Scientist: The target is perlucin-like isoform X1 from Saccostrea echinata, and the binder is a 65-residue miniprotein.
Target sequence: MFSHTAASWAESESICNAFHSKLAEPMTNAESTFLNSHSQNIAAGQYWIGISDIIEEDRWIYSSNLQPIQVNSFDASQPNNHVISNCVALWQPFHGLWADEPCEKHYNFICERQEPDGDVIE
Starting binder, our first baseline: MSRLYLFTEDDETPNPESIEKVSDTEFVVSVGNVKFTFFNFSDDPDQLEKFALELKEYFKELLSQ

Computed backbone of the complex, before any changes:
Amino acid sequence: MFSHTAASWAESESICNAFHSKLAEPMTNAESTFLNSHSQNIAAGQYWIGISDIIEEDRWIYSSNLQPIQVNSFDASQPNNHVISNCVALWQPFHGLWADEPCEKHYNFICERQEPDGDVIE
Amino acid sequence: MSRLYLFTEDDETPNPESIEKVSDTEFVVSVGNVKFTFFNFSDDPDQLEKFALELKEYFKELLSQ
């Protein structure tokens, strides 16, 4: 029986959540550059991240806090399919820069987990 | 602030389950036909290994279905 890690954007988010994580949400240029380059070095391909305009077209937000993106790493040709492409993937032909893609496509994904540094409120 | 990243990939060469420490900040976990690379920006490599083990068990269950 064959198994794959590729999942829809929503499934990817659910898998990350199962590990107390979230889809990666790059908030600085350094973080975005790291995700772009390391993803393509590990295995060239497409990777879902936690950015979408599902709630309001052309308003790209982080999925965890619903705030506007603080970094824009779209390739210069993107976004270009606004109505049908509401989720953001790191795109292999763009060397990991962002493309807008239909959320139901099955891609690999990146989870991000922030380690607690101190007190955790129960 | 410490952050752990998980990168998923399909492995074209099937492996039994394994965990490999690549460096103090990087582990690779293989389960069946899938491979996961973990990066840790934390001071504590034990936290990275603990997370890698937790995820390995989850995907082991998922992939064996």
Every structure and binding effect here is computed, not measured, and would need experiments to confirm it. The first step is S2L+F59W. What do the old residues touch, and what changes?

Colleague: S2, on the binder's first strand, pairs through its backbone with the target's E115 and also packs against it. F59, on the helix, packs on the target's F19. The pair ranks about the same, so the baseline stays. L2 keeps both contacts with E115, while W59 moves over to the target's I15. One greasy contact replaces another, which may be why little changes.

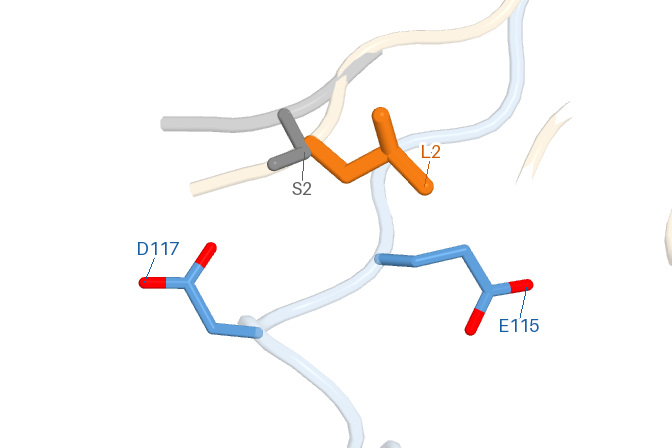
Close-up of S2L near the target's E115 and D117, with the old side chain gray, the new one orange and the target's residues blue. The close-ups each come from a single predicted structure, whose polar contacts are dashed; the description keeps to bonds found in a majority of the models.

Scientist: Next is L6A+Q47A, one on the first strand and one on the helix.

Colleague: L6 pairs through its backbone with the target's C111 and rests its side chain there too. Q47 only grazes the target's E115. This step ranks better, and both substitutions join the baseline. A6 keeps the backbone pairing but loses the side-chain packing, and A47 has no lasting contact. Fewer contacts don't explain a gain, and the two substitutions can't be separated.

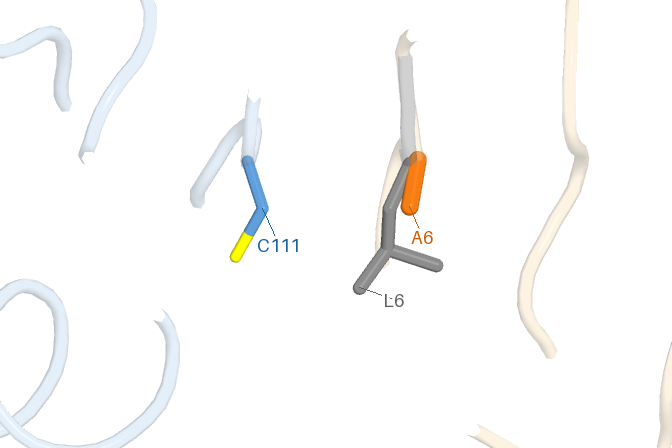
Close-up of L6A beside the target's C111.

Scientist: Then L4M+D10S. D10 looks busy, doesn't it?

Colleague: It is. From its loop, D10 hydrogen-bonds to the target's T5 and to the backbone of T5 and A6, and it packs on H4. L4, on the first strand, pairs through its backbone with the target's R113. Even so, the step scores about level, and the baseline is unchanged. M4 keeps its pairing and adds packing on E115, while S10 merely rests on T5. D10's hydrogen bonds may be worth little in the prediction, unless M4 is making up for them.

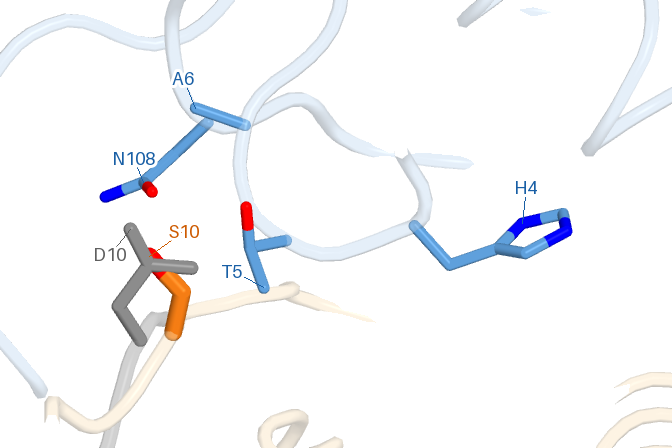
Close-up of D10S near the target's H4, T5, A6 and N108.

Scientist: Y5K+F39N changes two aromatics on neighboring parts of the sheet. What do they hold?

Colleague: Y5, on the first strand, packs on the target's A24, F34, L35, I110 and E112. F39, on the fourth strand, packs on F34, H38 and I42. The double variant ranks far worse and is dropped. The model no longer finds a placement it trusts, so there are no new contacts to read. The likely reason is polarity: lysine and asparagine are poor replacements for aromatic rings on a mostly greasy patch.

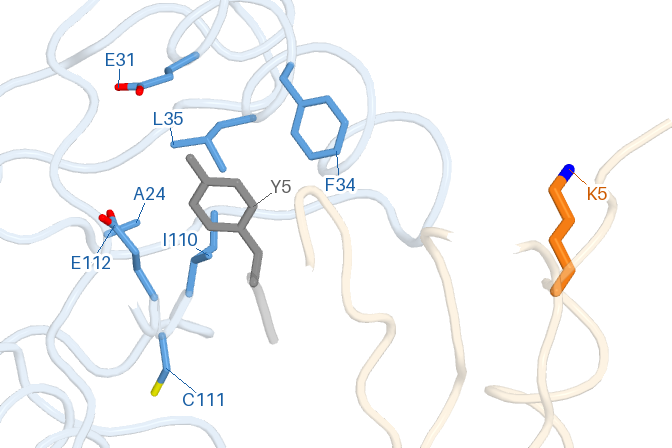
Close-up of Y5K, laid onto the earlier design's pose, near the target's F34, L35, I110 and E112.

Scientist: Now two helix substitutions, K50F+L55V.

Colleague: K50 has no lasting contact with the target, and L55 packs on the target's F19. Predicted binding is stronger, so both are carried forward. V55 still packs on F19, and F50 still touches nothing on the target. Elsewhere, T8 gains a hydrogen bond to the target's N108, while D10 loses one to the backbone of T5. Those contacts don't clearly account for the gain.

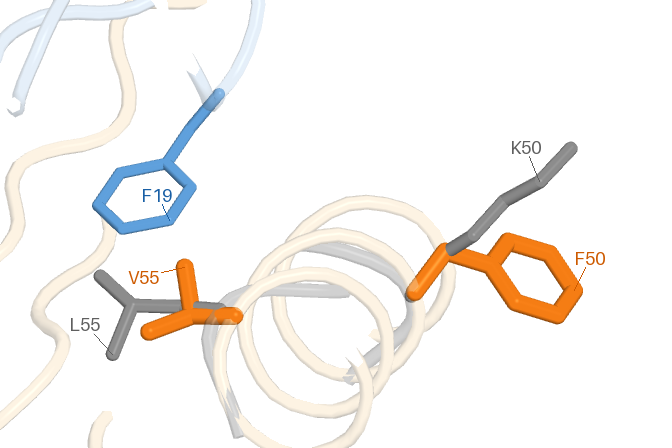
Close-up of L55V and K50F, with the target's F19.

Scientist: M1R+F51V comes next. What is at stake at each end?

Colleague: M1, in the loop before the first strand, packs on the target's Q114, E115 and P116. F51, on the helix, packs on the target's R113. The pair scores below the baseline, which stays as it was. R1 just grazes Q114, V51 still reaches R113, and T8 loses its contacts with T5 and N108. Lost packing at position 1 fits the drop, but F51V may share the blame.

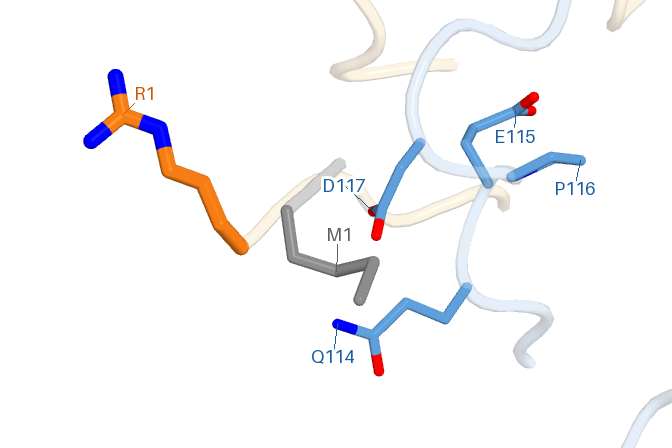
Close-up of M1R near the target's Q114, E115, P116 and D117.

Scientist: F51V appears again, this time as R3F+F51V.

Colleague: R3, on the first strand, forms salt bridges with the target's E31 and E112. F51 again packs on R113. This version is much less likely to bind, by the model, and the baseline holds. No trustworthy placement emerges. The lost salt bridges are one possible cause, but F51V is also in the previous lower-ranked step, so R3F can't be blamed alone.

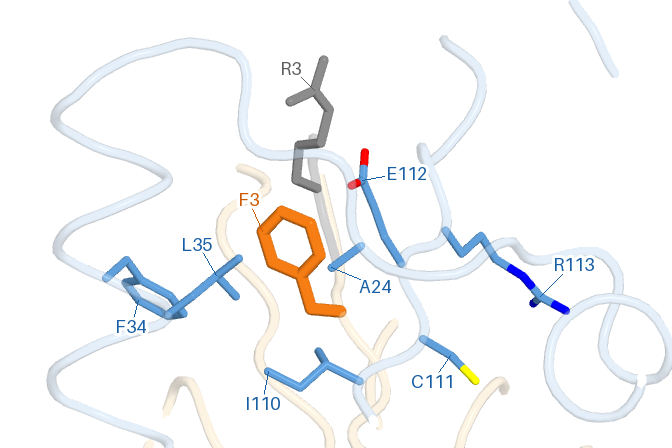
Close-up of R3F, laid onto the earlier design's pose, near the target's F34, L35, E112 and R113.

Scientist: What about S2I+N40S?

Colleague: S2 still pairs with and packs on the target's E115, and N40, on the fourth strand, grazes F34. The step ranks better, so I2 and S40 enter the baseline. I2 keeps the backbone pairing and extends its packing to the target's D117, while S40 grazes F34 just as N40 does. The extra reach of I2 may help, though L2 is similarly greasy and brings no clear gain in its own step.

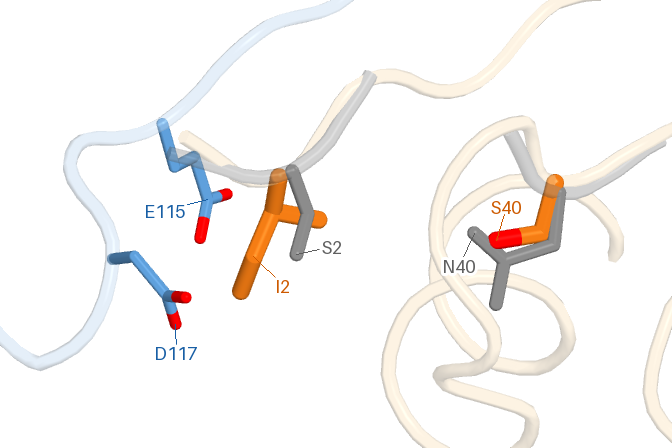
Close-up of S2I and N40S near the target's E115 and D117.

Scientist: Three at once now: R3F+F7Y+Y58T.

Colleague: R3 holds its salt bridges with the target's E31 and E112 and a hydrogen bond to Q114. F7, on the same strand, packs on L35, H38, S39, I42, Y47 and I110. Y58, on the helix, packs on A18 and F19. The triple variant ranks far better and becomes the baseline.

Scientist: Even without the salt bridges?

Colleague: Yes, because the whole pose shifts. F3 now packs on the target's E31, F34, L35 and E112, much as Y5 did. Y5 takes over F7's old surroundings and hydrogen-bonds to H38. Y7 moves to I42, A43 and N108, and T58 still touches A18 and F19. A likely reason is that the shifted strand offers three aromatics to a largely greasy surface, but no single substitution can take the credit.

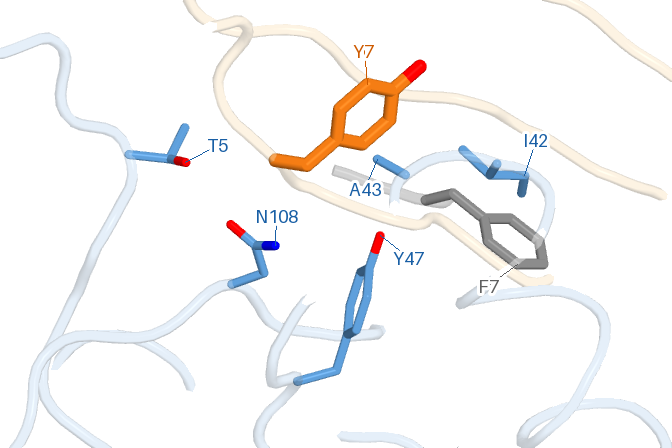
Close-up of F7Y, with the old binder laid onto the new pose, near the target's T5, I42, A43, Y47 and N108.

Scientist: In that new pose, M1R+F41Y is tried.

Colleague: M1 now packs on the target's E112, and F41, in the loop after the fourth strand, packs on F34. The pair ranks far worse, and the baseline stays. Yet R1 forms salt bridges with E31 and E112, and Y41 still packs on F34. The contacts look richer, so they don't explain the fall.

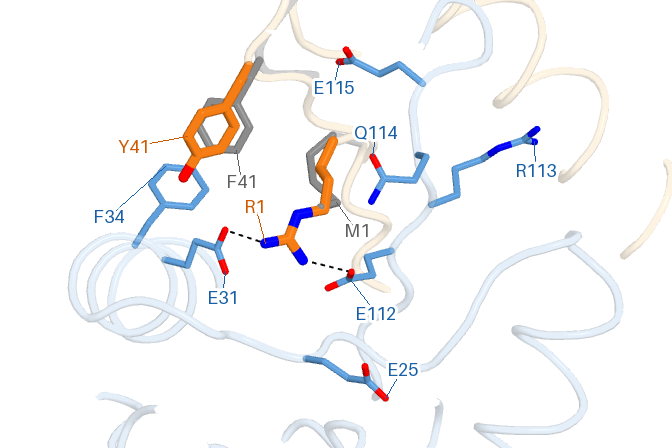
Close-up of M1R and F41Y near the target's E31, F34, E112 and Q114.

Scientist: And M1R+Y5F?

Colleague: M1 packs on E112. Y5 packs on the target's L35, H38, S39, I42, Y47 and I110, with its hydrogen bond to H38. Predicted binding is weaker, so neither is kept. R1 gains a salt bridge with E112. F5 keeps all of Y5's packing and adds F34, but it has no hydroxyl to bond with H38. That loss is a plausible cause, with M1R still in question.

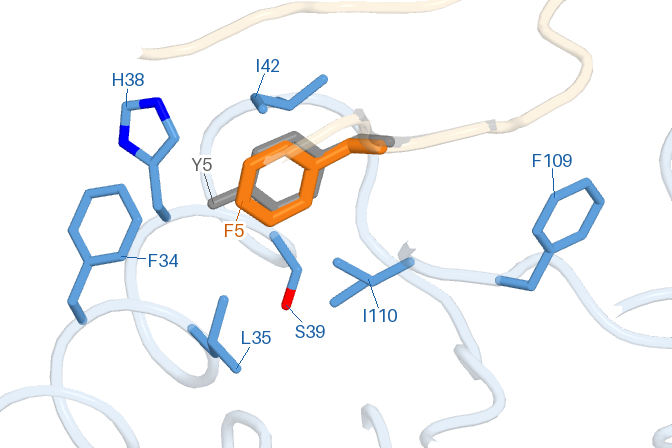
Close-up of Y5F near the target's F34, L35, H38, S39 and I42.

Scientist: E9L+S40L puts leucine in two places. Does either old residue matter?

Colleague: E9, in the loop after the first strand, has no lasting contact. S40 now hydrogen-bonds to the target's E115. The step scores below the baseline and is set aside. L9 only grazes A43, and L40 touches nothing steadily. S42's hydrogen bond to E115 disappears too. Greasy leucine can't replace serine's polar link to a charged residue, which probably contributes.

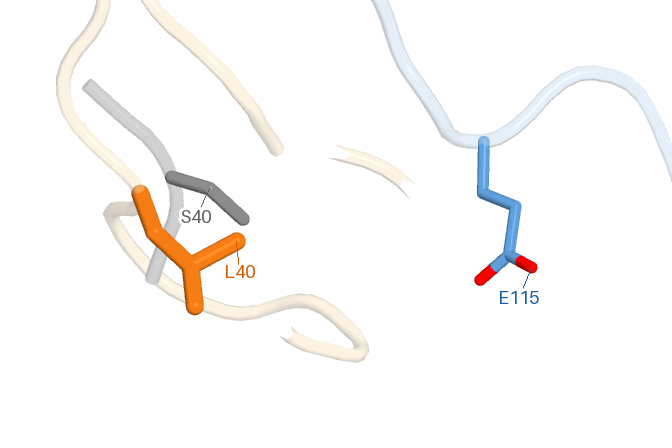
Close-up of S40L near the target's E115.

Scientist: Y5F returns with S42E. Same position 5 contacts as before?

Colleague: The same, including the hydrogen bond to H38. S42, in the loop after the fourth strand, hydrogen-bonds to the target's E115. This pair ranks lower, leaving the baseline alone. F5 keeps the packing without the hydrogen bond, and E42 has no lasting contact. E42 and E115 are both negatively charged, so repulsion may add to the loss.

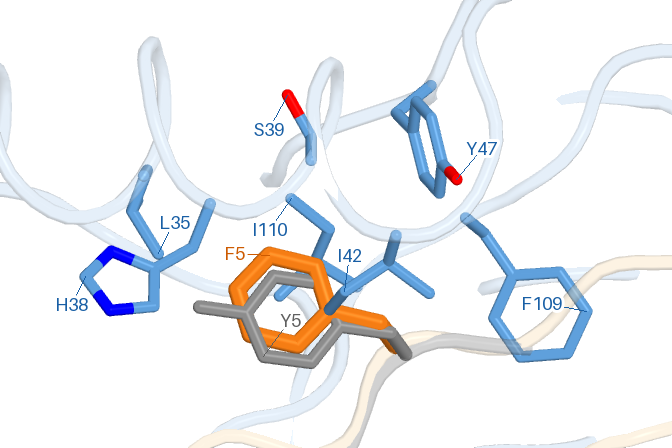
Close-up of Y5F near the target's L35, H38, S39, I42 and Y47.

Scientist: Y5F+L62K pairs it with a helix position instead.

Colleague: Y5 is as before, and L62 packs on the target's I15. The variant is less likely to bind, by the model, and isn't kept. F5 packs well but again lacks the bond to H38, and K62 only grazes A18. Y5F has now ranked lower with three different partners, which points toward the hydroxyl mattering, though never in isolation.

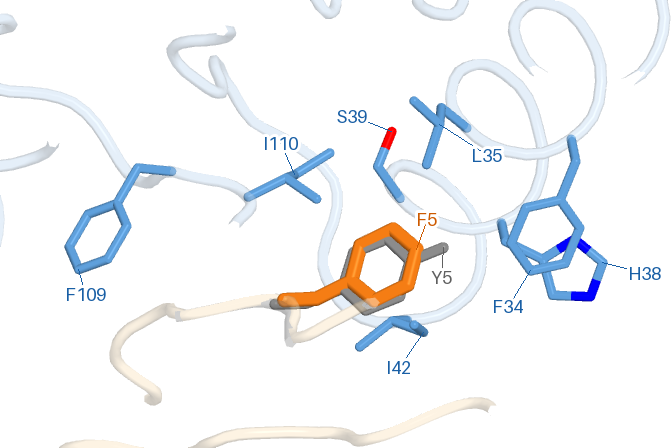
Close-up of Y5F near the target's F34, L35, H38, F109 and I110.

Scientist: D11K+L62A, then.

Colleague: D11, in a loop, has no lasting contact, while L62 packs on I15. The result ranks worse, and the baseline remains. K11 touches nothing either, A62 loses I15, and T58 lets go of A18. Alanine is probably too small to fill leucine's place.

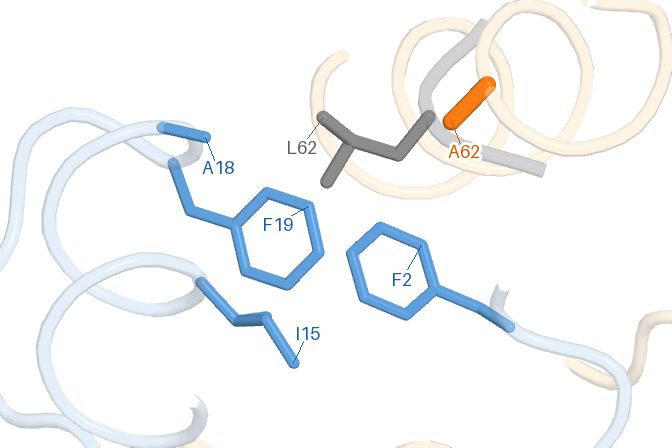
Close-up of L62A near the target's F2, I15, A18 and F19.

Scientist: And Y7A+F41L?

Colleague: Y7 packs on the target's I42, A43 and N108, and F41 packs on F34. The pair ranks far worse and is dropped. The pose shifts again: A7 pairs through its backbone with F109 and packs there, while L41 stays on F34. Losing the large ring at position 7 is a reasonable suspect, but F41L comes with it.

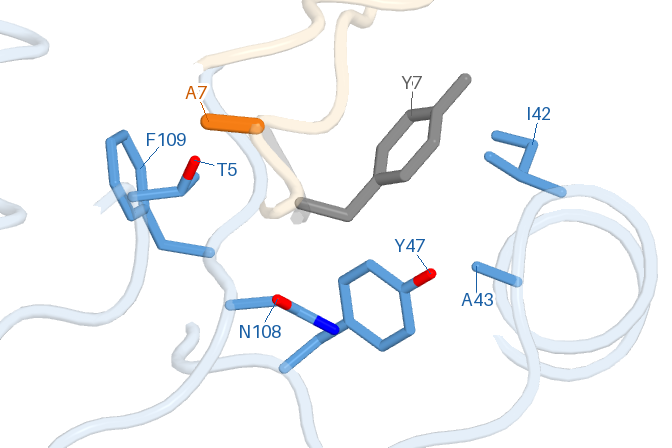
Close-up of Y7A near the target's I42, A43, Y47, N108 and F109.

Scientist: So which design ends up on top?

Colleague: The one from R3F+F7Y+Y58T, which also carries L6A, Q47A, K50F, L55V, S2I and N40S. It ranks far better than the start, with a confident predicted interface.
Final binder: MIFLYAYTEDDETPNPESIEKVSDTEFVVSVGNVKFTFFSFSDDPDALEFFALEVKETFKELLSQ

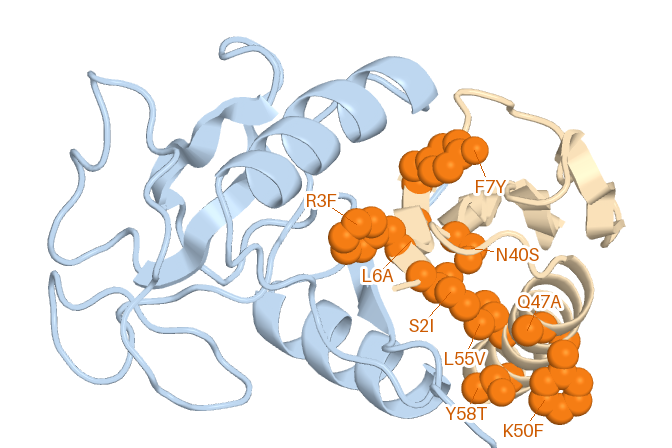
The whole final complex, with the target pale blue, the binder pale orange and the side chains that differ from the start shown as orange spheres.

Scientist: What does this target want from a binder?

Colleague: The predictions favor a first strand with aromatics at positions 3, 5 and 7, facing the target's F34, L35, I42 and I110. Position 5 seems to want tyrosine: phenylalanine keeps the packing but loses H38, and lysine fares far worse alongside F39N. Position 7 favors a large ring over alanine, and position 6 accepts alanine.

On the fourth strand and the loop after it, F39 and F41 pack on F34. Serines at 40 and 42 suit E115, where leucine and glutamate lose the hydrogen bonds. On the helix, E54 forms a salt bridge with R113. V55, T58 and F59 cover F19, and L62 reaches I15, where lysine or alanine falls short.

Avoid polar replacements in the greasy center, and be wary of arginine at position 1: it ranks lower in every pairing, even when it forms salt bridges. F51V also ranks lower both times, though only in the earlier pose. Most of these substitutions came in groups, so treat each lesson as a lead to test alone.